# Fitting a nanobody to a charged surface of helix and strand

The target was a putative restriction endonuclease domain-containing protein from Cyanophyceae, possibly just one domain of it. Its binding site posed a mixed chemical problem: acidic side chains lay among leucines, polar groups and arginines, spread over helix, strand and loop. A binder to such a surface has to cover nonpolar atoms without stranding charges away from water or an opposite charge.

Target sequence: MRSRTDSLSDLQEKMLEYRANGVRLGLLINPQAQQVEIYRVNQEVEILQSPTQINCDEVLSGFRLDLSKIWQ

Starting nanobody (VHH): QVQLVESGGGLVQAGGSLRLSCAASGSTSSTNLAGWYRQAPGKQRELVATITLRGTTLYADSVKGRFTISRDNAKNTVYLQMNSLKPEDTAVYYCRHNFIYDDRREAYWGQGTQVTVSS

Modelled complex:
């Protein structure tokens, strides 16, 4: 049986696997905690609290993902 | 209040070894993801090695085969064994600990320890 902490750790493992397999930008959105985790190549996992925009230049230059409505 | 205590940096000749350690205290939960990052003057901070709660490791290509990350979960401590050091490994090394509290993630950085590798 998995605890809540184990399940969140499994999600991070999956995101790190995607990055290792060539995904250049990964977003894990947690509405309950109002957090976004950003998985970028060769960088620390960035943790943002209630961000309104996410810089997505790695996948499309100048693209900013608007998250403001998710936190409503 | 979480505090990270780094140790083990210093000056070493090329080909030598250093072992970094970084203990987290003051946390109400165990470290989830831990890792080491480094920053040389004029460069962006880069990932060196990470280790997950389940023991999955990842290394930068430039250190693979020379560095080994490990952890002691009972002590909330992460280690970096650095062998066959090269001058290009010279940098400030930072540890980072990620924690999970009721679906919330928090991350903390150490203050950094200088590693200098002379030729």
């Amino acid at each position: 049986m998995r605890s809540r902490t184990d399940s969140l750790s499994d999600l991070q493992e999956k995101m790190l696997e995607y990055r290792a397999n060539g995904v250049r930008l990964g977003l894990l959105i947690n509405p309950q905690a109002q957090q976004v985790e950003i998985y970028r190549v060769n960088q620390e996992v960035e943790i943002l609290q209630s961000p309104t925009q996410i810089n997505c230049d790695e996948v499309l230059s100048g693209f900013r993902l608007d998250l403001s409505k998710i936190w409503q | 209040q979480v505090q990270l205590v780094e140790s083990g940096g210093g000056l070493v000749q090329a080909g030598g070894s250093l072992r970094l350690s970084c203990a987290a205290s003051g946390s109400t939960s165990s470290t989830n993801l831990a890792g080491w990052y480094r920053q040389a003057p004029g460069k962006q901070r880069e990932l060196v090695a990470t280790i997950t709660l389940r023991g999955t490791t990842l290394y930068a290509d430039s250190v693979k085969g020379r560095f080994t990350i490990s952890r002691d979960n009972a002590k909330n401590t992460v280690y970096l064994q650095m062998n066959s050091l090269k001058p290009e490994d010279t940098a400030v090394y930072y540890c980072r600990h990620n924690f999970i509290y009721d679906d919330r993630r928090e991350a903390y950085w150490g203050q950094g320890t200088q590693v200098t590798v002379s030729s």

Nothing was measured in a lab, and all structures and outcomes were computed predictions. Residues are numbered sequentially along each chain, without an antibody numbering scheme, and CDR1 to CDR3 are the binder's variable loops. In each round, a script applied one or more swaps to the running best, initially the starting design.

## Round 1: A107->P

Binder A107, in CDR3, only grazed target I47. Grafting A107->P onto the running best greatly loosened its predicted grip, and no reliable bound arrangement emerged. Proline restricts the backbone and removes an amide hydrogen, so it may have distorted the loop.

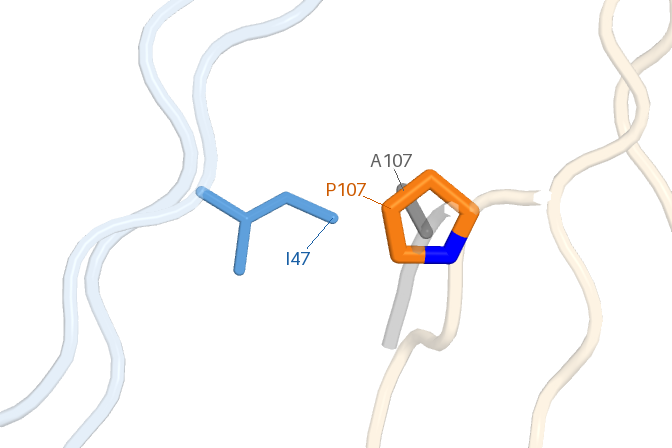
The A107->P swap near target I47, with the old side chain gray, the new one orange and the target blue. The close-ups each come from a single predicted structure, whose polar contacts are dashed; some don't hold up in repeat predictions, and the text doesn't count them.

## Round 2: L53->Q/R96->Y

Binder L53, in CDR2, brushed target S9, while R96, in CDR3, lay against target E44 and hydrogen-bonded to the V45 backbone. Engineered into the running best, L53->Q/R96->Y sharply weakened predicted binding. The variant could not be placed with confidence. Losing arginine beside an acidic residue was a plausible cause, although the swaps were not separated.

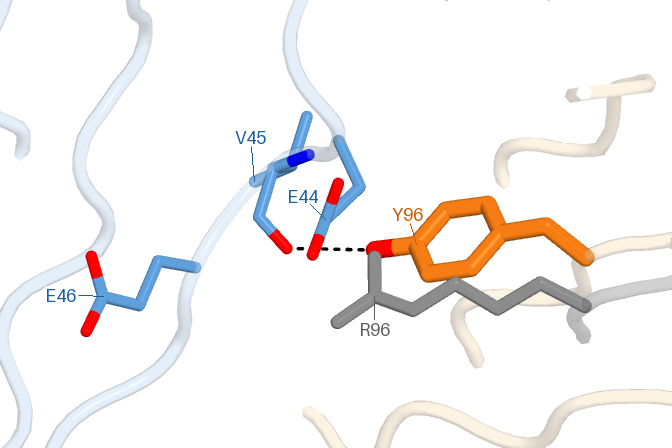
The R96->Y swap with target E44, V45 and E46.

## Round 3: L53->R

This swap replaced only binder L53, with its faint contact to target S9. In the L53->R variant, the predicted hold was essentially unchanged, and the starting design remained the running best. The arginine formed a salt bridge with target D6, and binder N32 and L33 gained packing against target S9 and L16, respectively. The cost of taking charges out of water may have offset these gains.

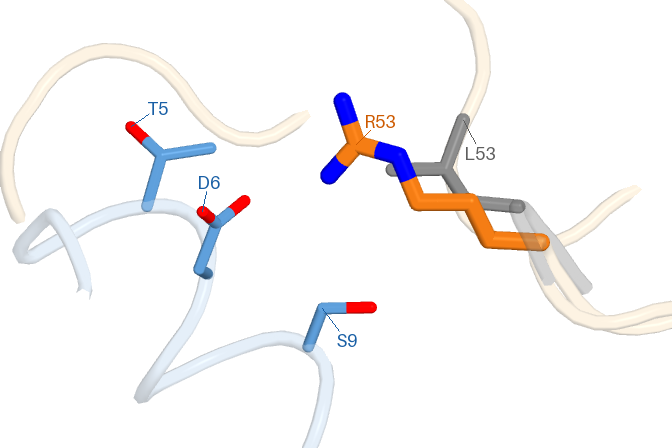
The L53->R swap with target T5, D6 and S9.

## Round 4: L33->I

Binder L33, in CDR1, rested against Q12 on the target helix. Grafting L33->I onto the running best loosened its predicted grip and left no dependable model of the complex. Isoleucine matches leucine in size but branches closer to the backbone, which suggested that shape mattered here.

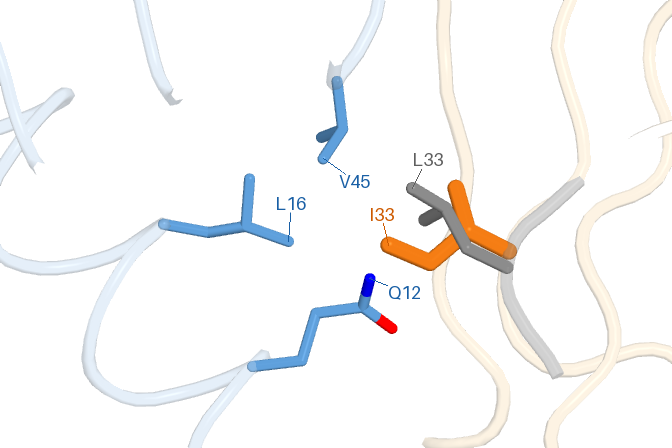
The L33->I swap with target Q12, L16 and V45.

## Round 5: T56->E

Binder T56, in CDR2, hydrogen-bonded to target E13. Built into the running best, T56->E made predicted binding much weaker. The new contacts could not be established, but replacing a hydrogen-bond donor with a carboxylate probably set two negative charges against each other.

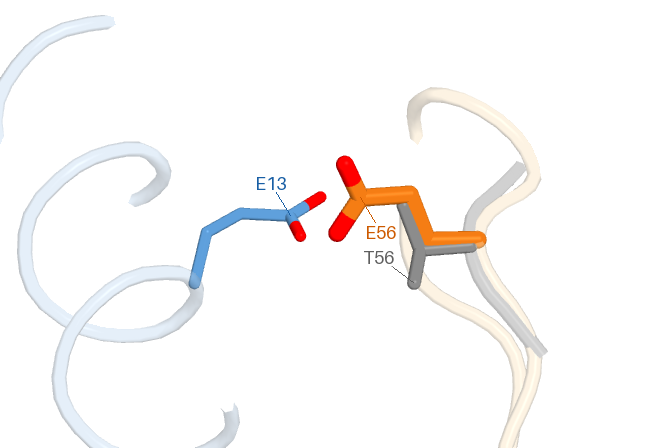
The T56->E swap near target E13, overlaid on the earlier design's pose.

## Round 6: R54->I/L58->F

In the binder's CDR2, R54 formed a salt bridge with target D10, and L58 scarcely reached target R19. In the R54->I/L58->F variant, the computed hold was far weaker, with no trustworthy binding geometry. The lost charge pair, the bulkier ring or both could have been responsible.

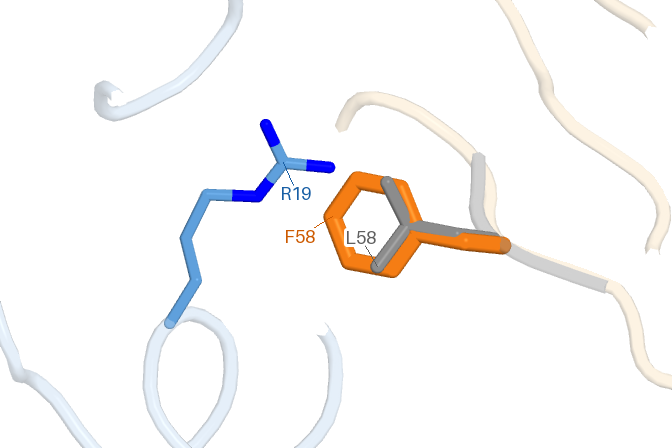
The L58->F swap near target R19, overlaid on the earlier design's pose.

## Round 7: L33->R

Binder L33, which leaned on target Q12, was exchanged for a long, charged side chain. Grafting L33->R onto the running best severely loosened its predicted grip, and its placement became uncertain. Despite the target's many acids, this spot seemed to suit a compact nonpolar group better.

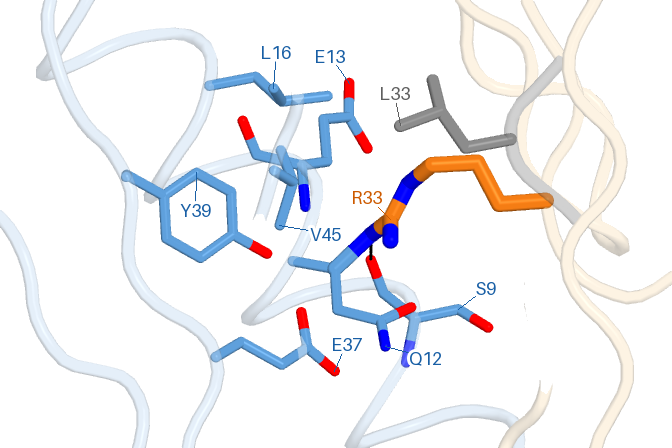
The L33->R swap with target residues including Q12, E13, E37 and V45.

## Round 8: R54->G

This swap removed the binder side chain that paired with target D10. Engineered into the running best, R54->G greatly weakened modelled binding and gave no convincing complex. The missing salt bridge was a likely cause, though glycine could also have made CDR2 too flexible.

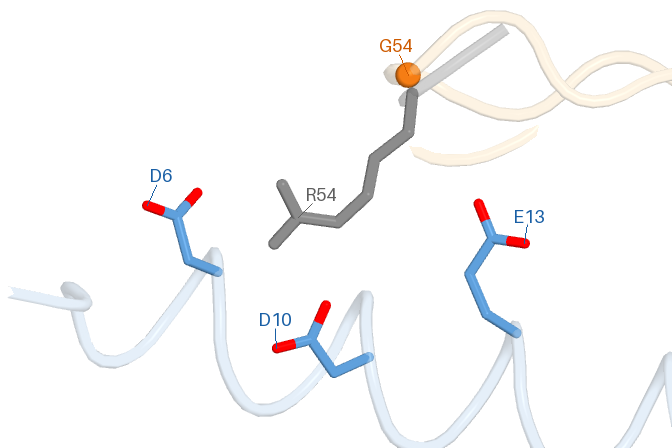
The R54->G swap with target D6, D10 and E13, overlaid on the earlier design's pose.

## Round 9: L53->R/I100->E

Binder L53 lightly touched target S9, and I100, in CDR3, sat against target T5 and L8. In the L53->R/I100->E variant, the predicted hold was stronger, making it the running best.

Binder R53 hydrogen-bonded to target S9, E100 kept the contact with target T5 but not L8, and binder L33 gained contact with target V45. Since L53->R alone had been neutral, the gain seemed to need I100->E, by itself or in partnership. The contacts did not clearly explain why glutamate helped.

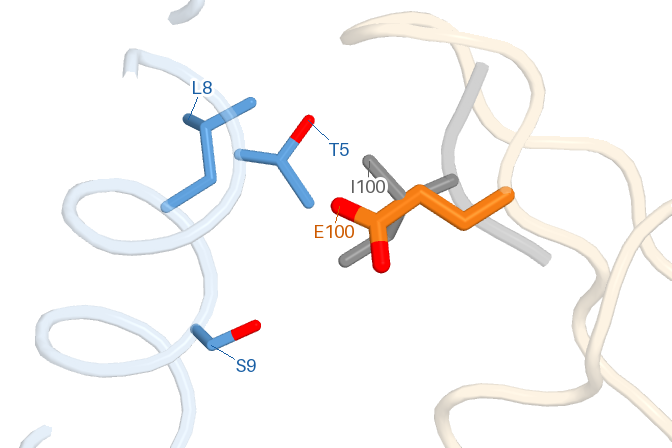
The I100->E swap with target T5, L8 and S9.

## Round 10: A107->L

Binder A107 still made only glancing contact with target I47. Grafting A107->L onto the running best greatly loosened its computed grip, leaving no reliable pose. Taken with the proline result, this suggested that the position had little tolerance for anything bulkier than alanine.

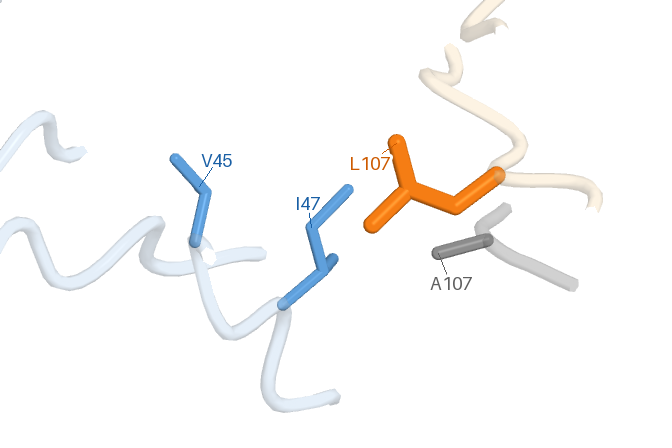
The A107->L swap with target V45 and I47.

## Round 11: R105->L

Binder R105, in CDR3, lay against target L8 and hydrogen-bonded to its backbone. It also made a salt bridge with target E37 and used its own backbone to bond to target Q35. Engineered into the running best, R105->L tightened predicted binding and was carried forward.

The leucine kept the backbone bond and nestled against target L8, E37 and I47. Binder T50, R53 and L58 gained contacts with target L16, T5 and R19, respectively, while binder R54 lost its packing with target E13 and binder D102 its backbone bond to target T5. A snug nonpolar fit apparently outweighed the salt bridge.

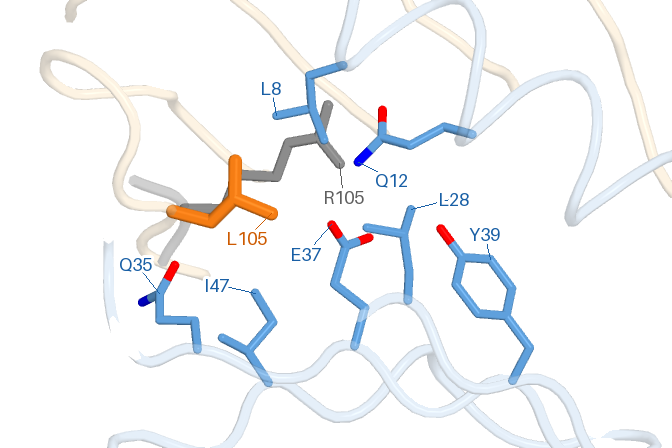
The R105->L swap with target residues including L8, Q35, E37 and I47.

## Round 12: R96->H

Binder R96 ran alongside target E44 and bonded to the backbone of target V45. In the R96->H variant, the predicted hold was far weaker, and no bound arrangement was dependable. Histidine, shorter and mostly neutral, probably supplied neither the reach nor the charge of arginine.

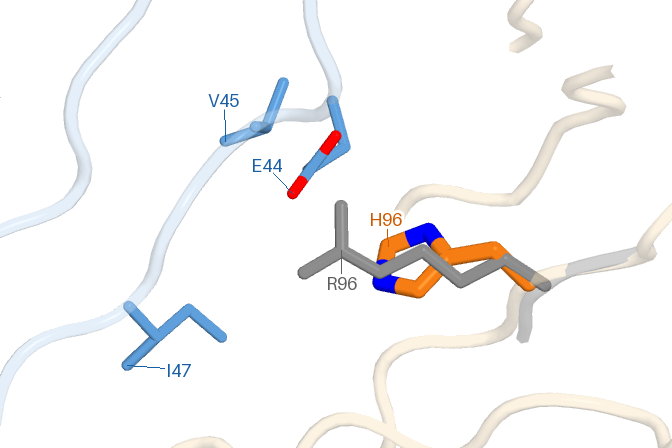
The R96->H swap with target E44, V45 and I47.

## Round 13: R96->H/L105->T

Binder R96 engaged target E44 and V45, while binder L105 contacted target L8, Q35, E37 and I47. Grafting R96->H/L105->T onto the running best sharply loosened its predicted grip.

The binder shifted, and its H96 touched target E44 without bonding to V45. Binder T105 gained hydrogen bonds to target Q12 and E37 but lost target L8. These bonds evidently did not rescue the histidine swap, and threonine's own effect remained unclear.

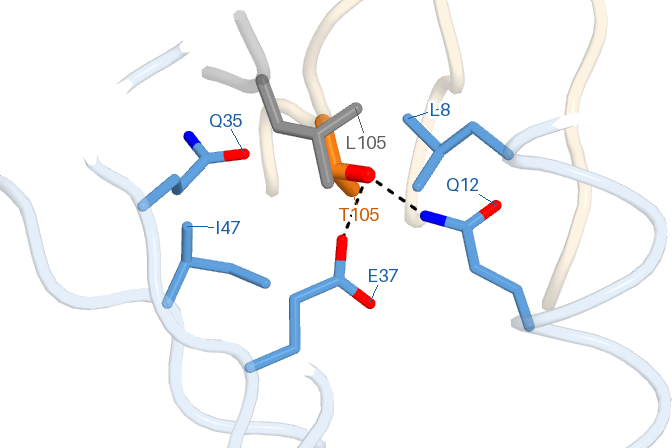
The L105->T swap with target L8, Q12, Q35, E37 and I47.

## Round 14: L33->D

Binder L33 now rested against both target Q12 and V45. Introduced into the running best, L33->D made modelled binding much weaker. Aspartate hardly reached target Q12, and although binder R54 gained packing, T50, L58 and R96 each lost some. A short, charged group probably could not fill the space that leucine had occupied.

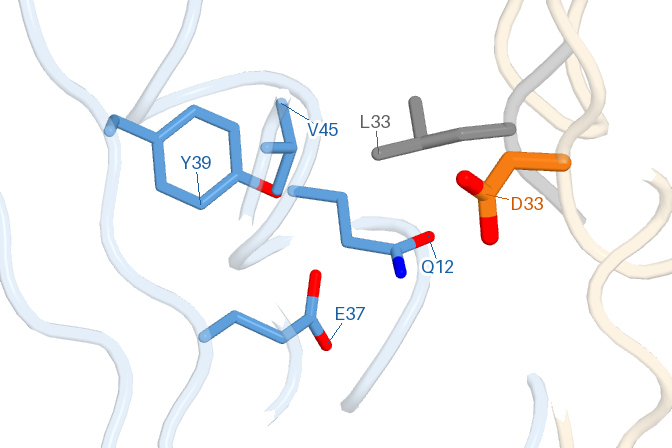
The L33->D swap with target Q12, E37, Y39 and V45.

## Round 15: T28->I

Binder T28, in CDR1, had no lasting contact with the target. In the T28->I variant, the predicted hold was stronger, and the swap joined the running best. Isoleucine made no steady contact either, and binder D103 lost its packing against target R4. The contacts did not explain the gain, though an indirect effect on loop shape was possible.

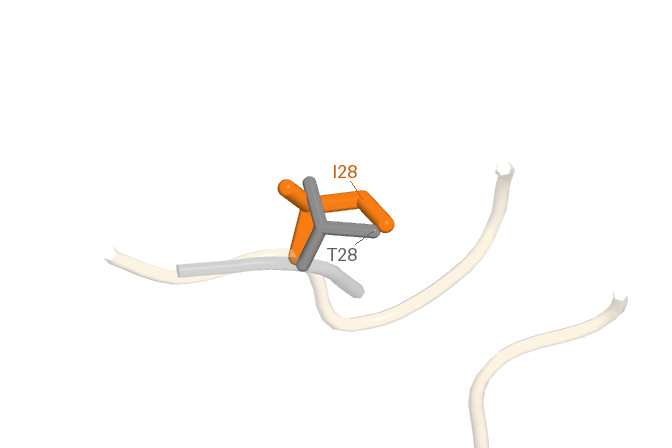
The T28->I swap, with no target residue near enough to draw.

## Round 16: L105->F

Binder L105 sat among target L8, E37 and I47, its backbone bonded to target Q35. Grafting L105->F onto the running best greatly loosened its predicted grip, and the binder could not be positioned reliably. The rigid ring was probably too large for a space that accepted leucine or flexible arginine.

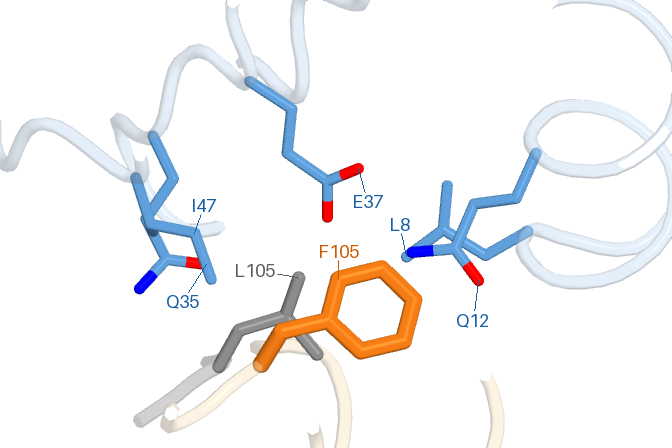
The L105->F swap with target L8, Q12, Q35, E37 and I47.

## Round 17: L33->P/L105->D

Binder L33 covered target Q12 and V45, and binder L105 covered target L8, E37 and I47. Engineered into the running best, L33->P/L105->D severely weakened computed binding and yielded no credible complex. Proline may have bent the binder's backbone, and aspartate may have repelled target E37, but neither effect was isolated.

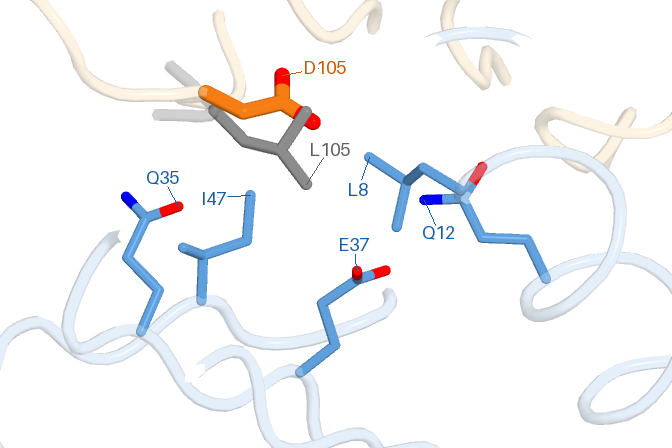
The L105->D swap with target residues including L8, E37 and I47, overlaid on the earlier design's pose.

## Round 18: T56->R

Binder T56 both touched and hydrogen-bonded to target E13. In the T56->R variant, the predicted hold was stronger, and this became the running best. The arginine stretched across target E13 and E17, while binder R54 gained a salt bridge to target E13 and lost its packing with target S9. Positive charge likely suited this acidic helix face, consistent with the opposite result for glutamate.

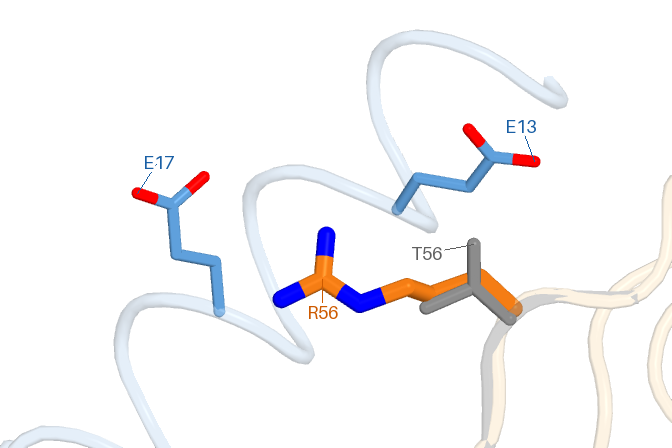
The T56->R swap with target E13 and E17.

## Round 19: R53->T

Binder R53 lay along target T5 and S9. Grafting R53->T onto the running best loosened its predicted grip, so arginine stayed. Threonine only skimmed target S9, and binder E100 lost its packing against target T5. The shorter side chain probably lacked the reach to cover this end of the helix.

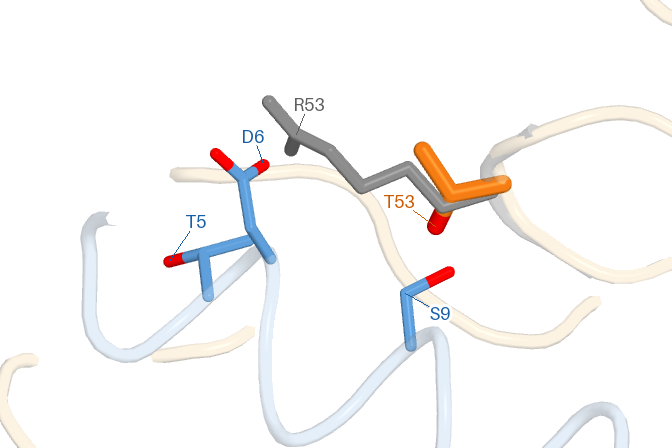
The R53->T swap with target T5, D6 and S9.

## The resulting design

The overall best carried T28->I/L53->R/T56->R/I100->E/R105->L. It was predicted to bind far better than the starting design, with a confidently modelled interface.

Final sequence: QVQLVESGGGLVQAGGSLRLSCAASGSISSTNLAGWYRQAPGKQRELVATITRRGRTLYADSVKGRFTISRDNAKNTVYLQMNSLKPEDTAVYYCRHNFEYDDRLEAYWGQGTQVTVSS

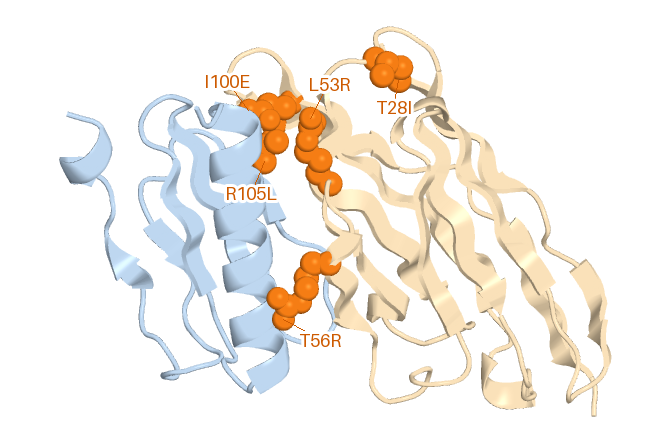
The whole final complex, with the target pale blue, the binder pale orange and side chains that differ from the start as orange spheres.

## What this target wants from a binder

Along the target helix, the predictions favored a positively charged CDR2: binder R54 paired with target D10 and E13, and binder R56 lay over target E13 and E17. Binder T52 offered target E13 a hydrogen bond, and binder T50, T52 and L58 covered target L16. Near target T5 and S9, binder R53 and E100 were favored as a pair.

Between helix and strands, the predictions favored leucine at binder positions 33 and 105. They also favored the long, positive R96 beside target E44 and V45, a small alanine at binder position 107 and, for unexplained reasons, isoleucine at 28. Other contacts went untested: binder framework residues Y37, R45 and W109 surrounded target E44, binder L47 bonded to the target N42 backbone, and binder D103 paired with target R4.

The predictions argued against removing binder R54 or R96, putting an acid at 33 or 56, changing leucine's branching or adding positive charge at 33, placing an aromatic ring at 105, and using leucine or proline at 107. Overall, they favored positive charge over the acidic helix face and closely fitted nonpolar side chains beside it.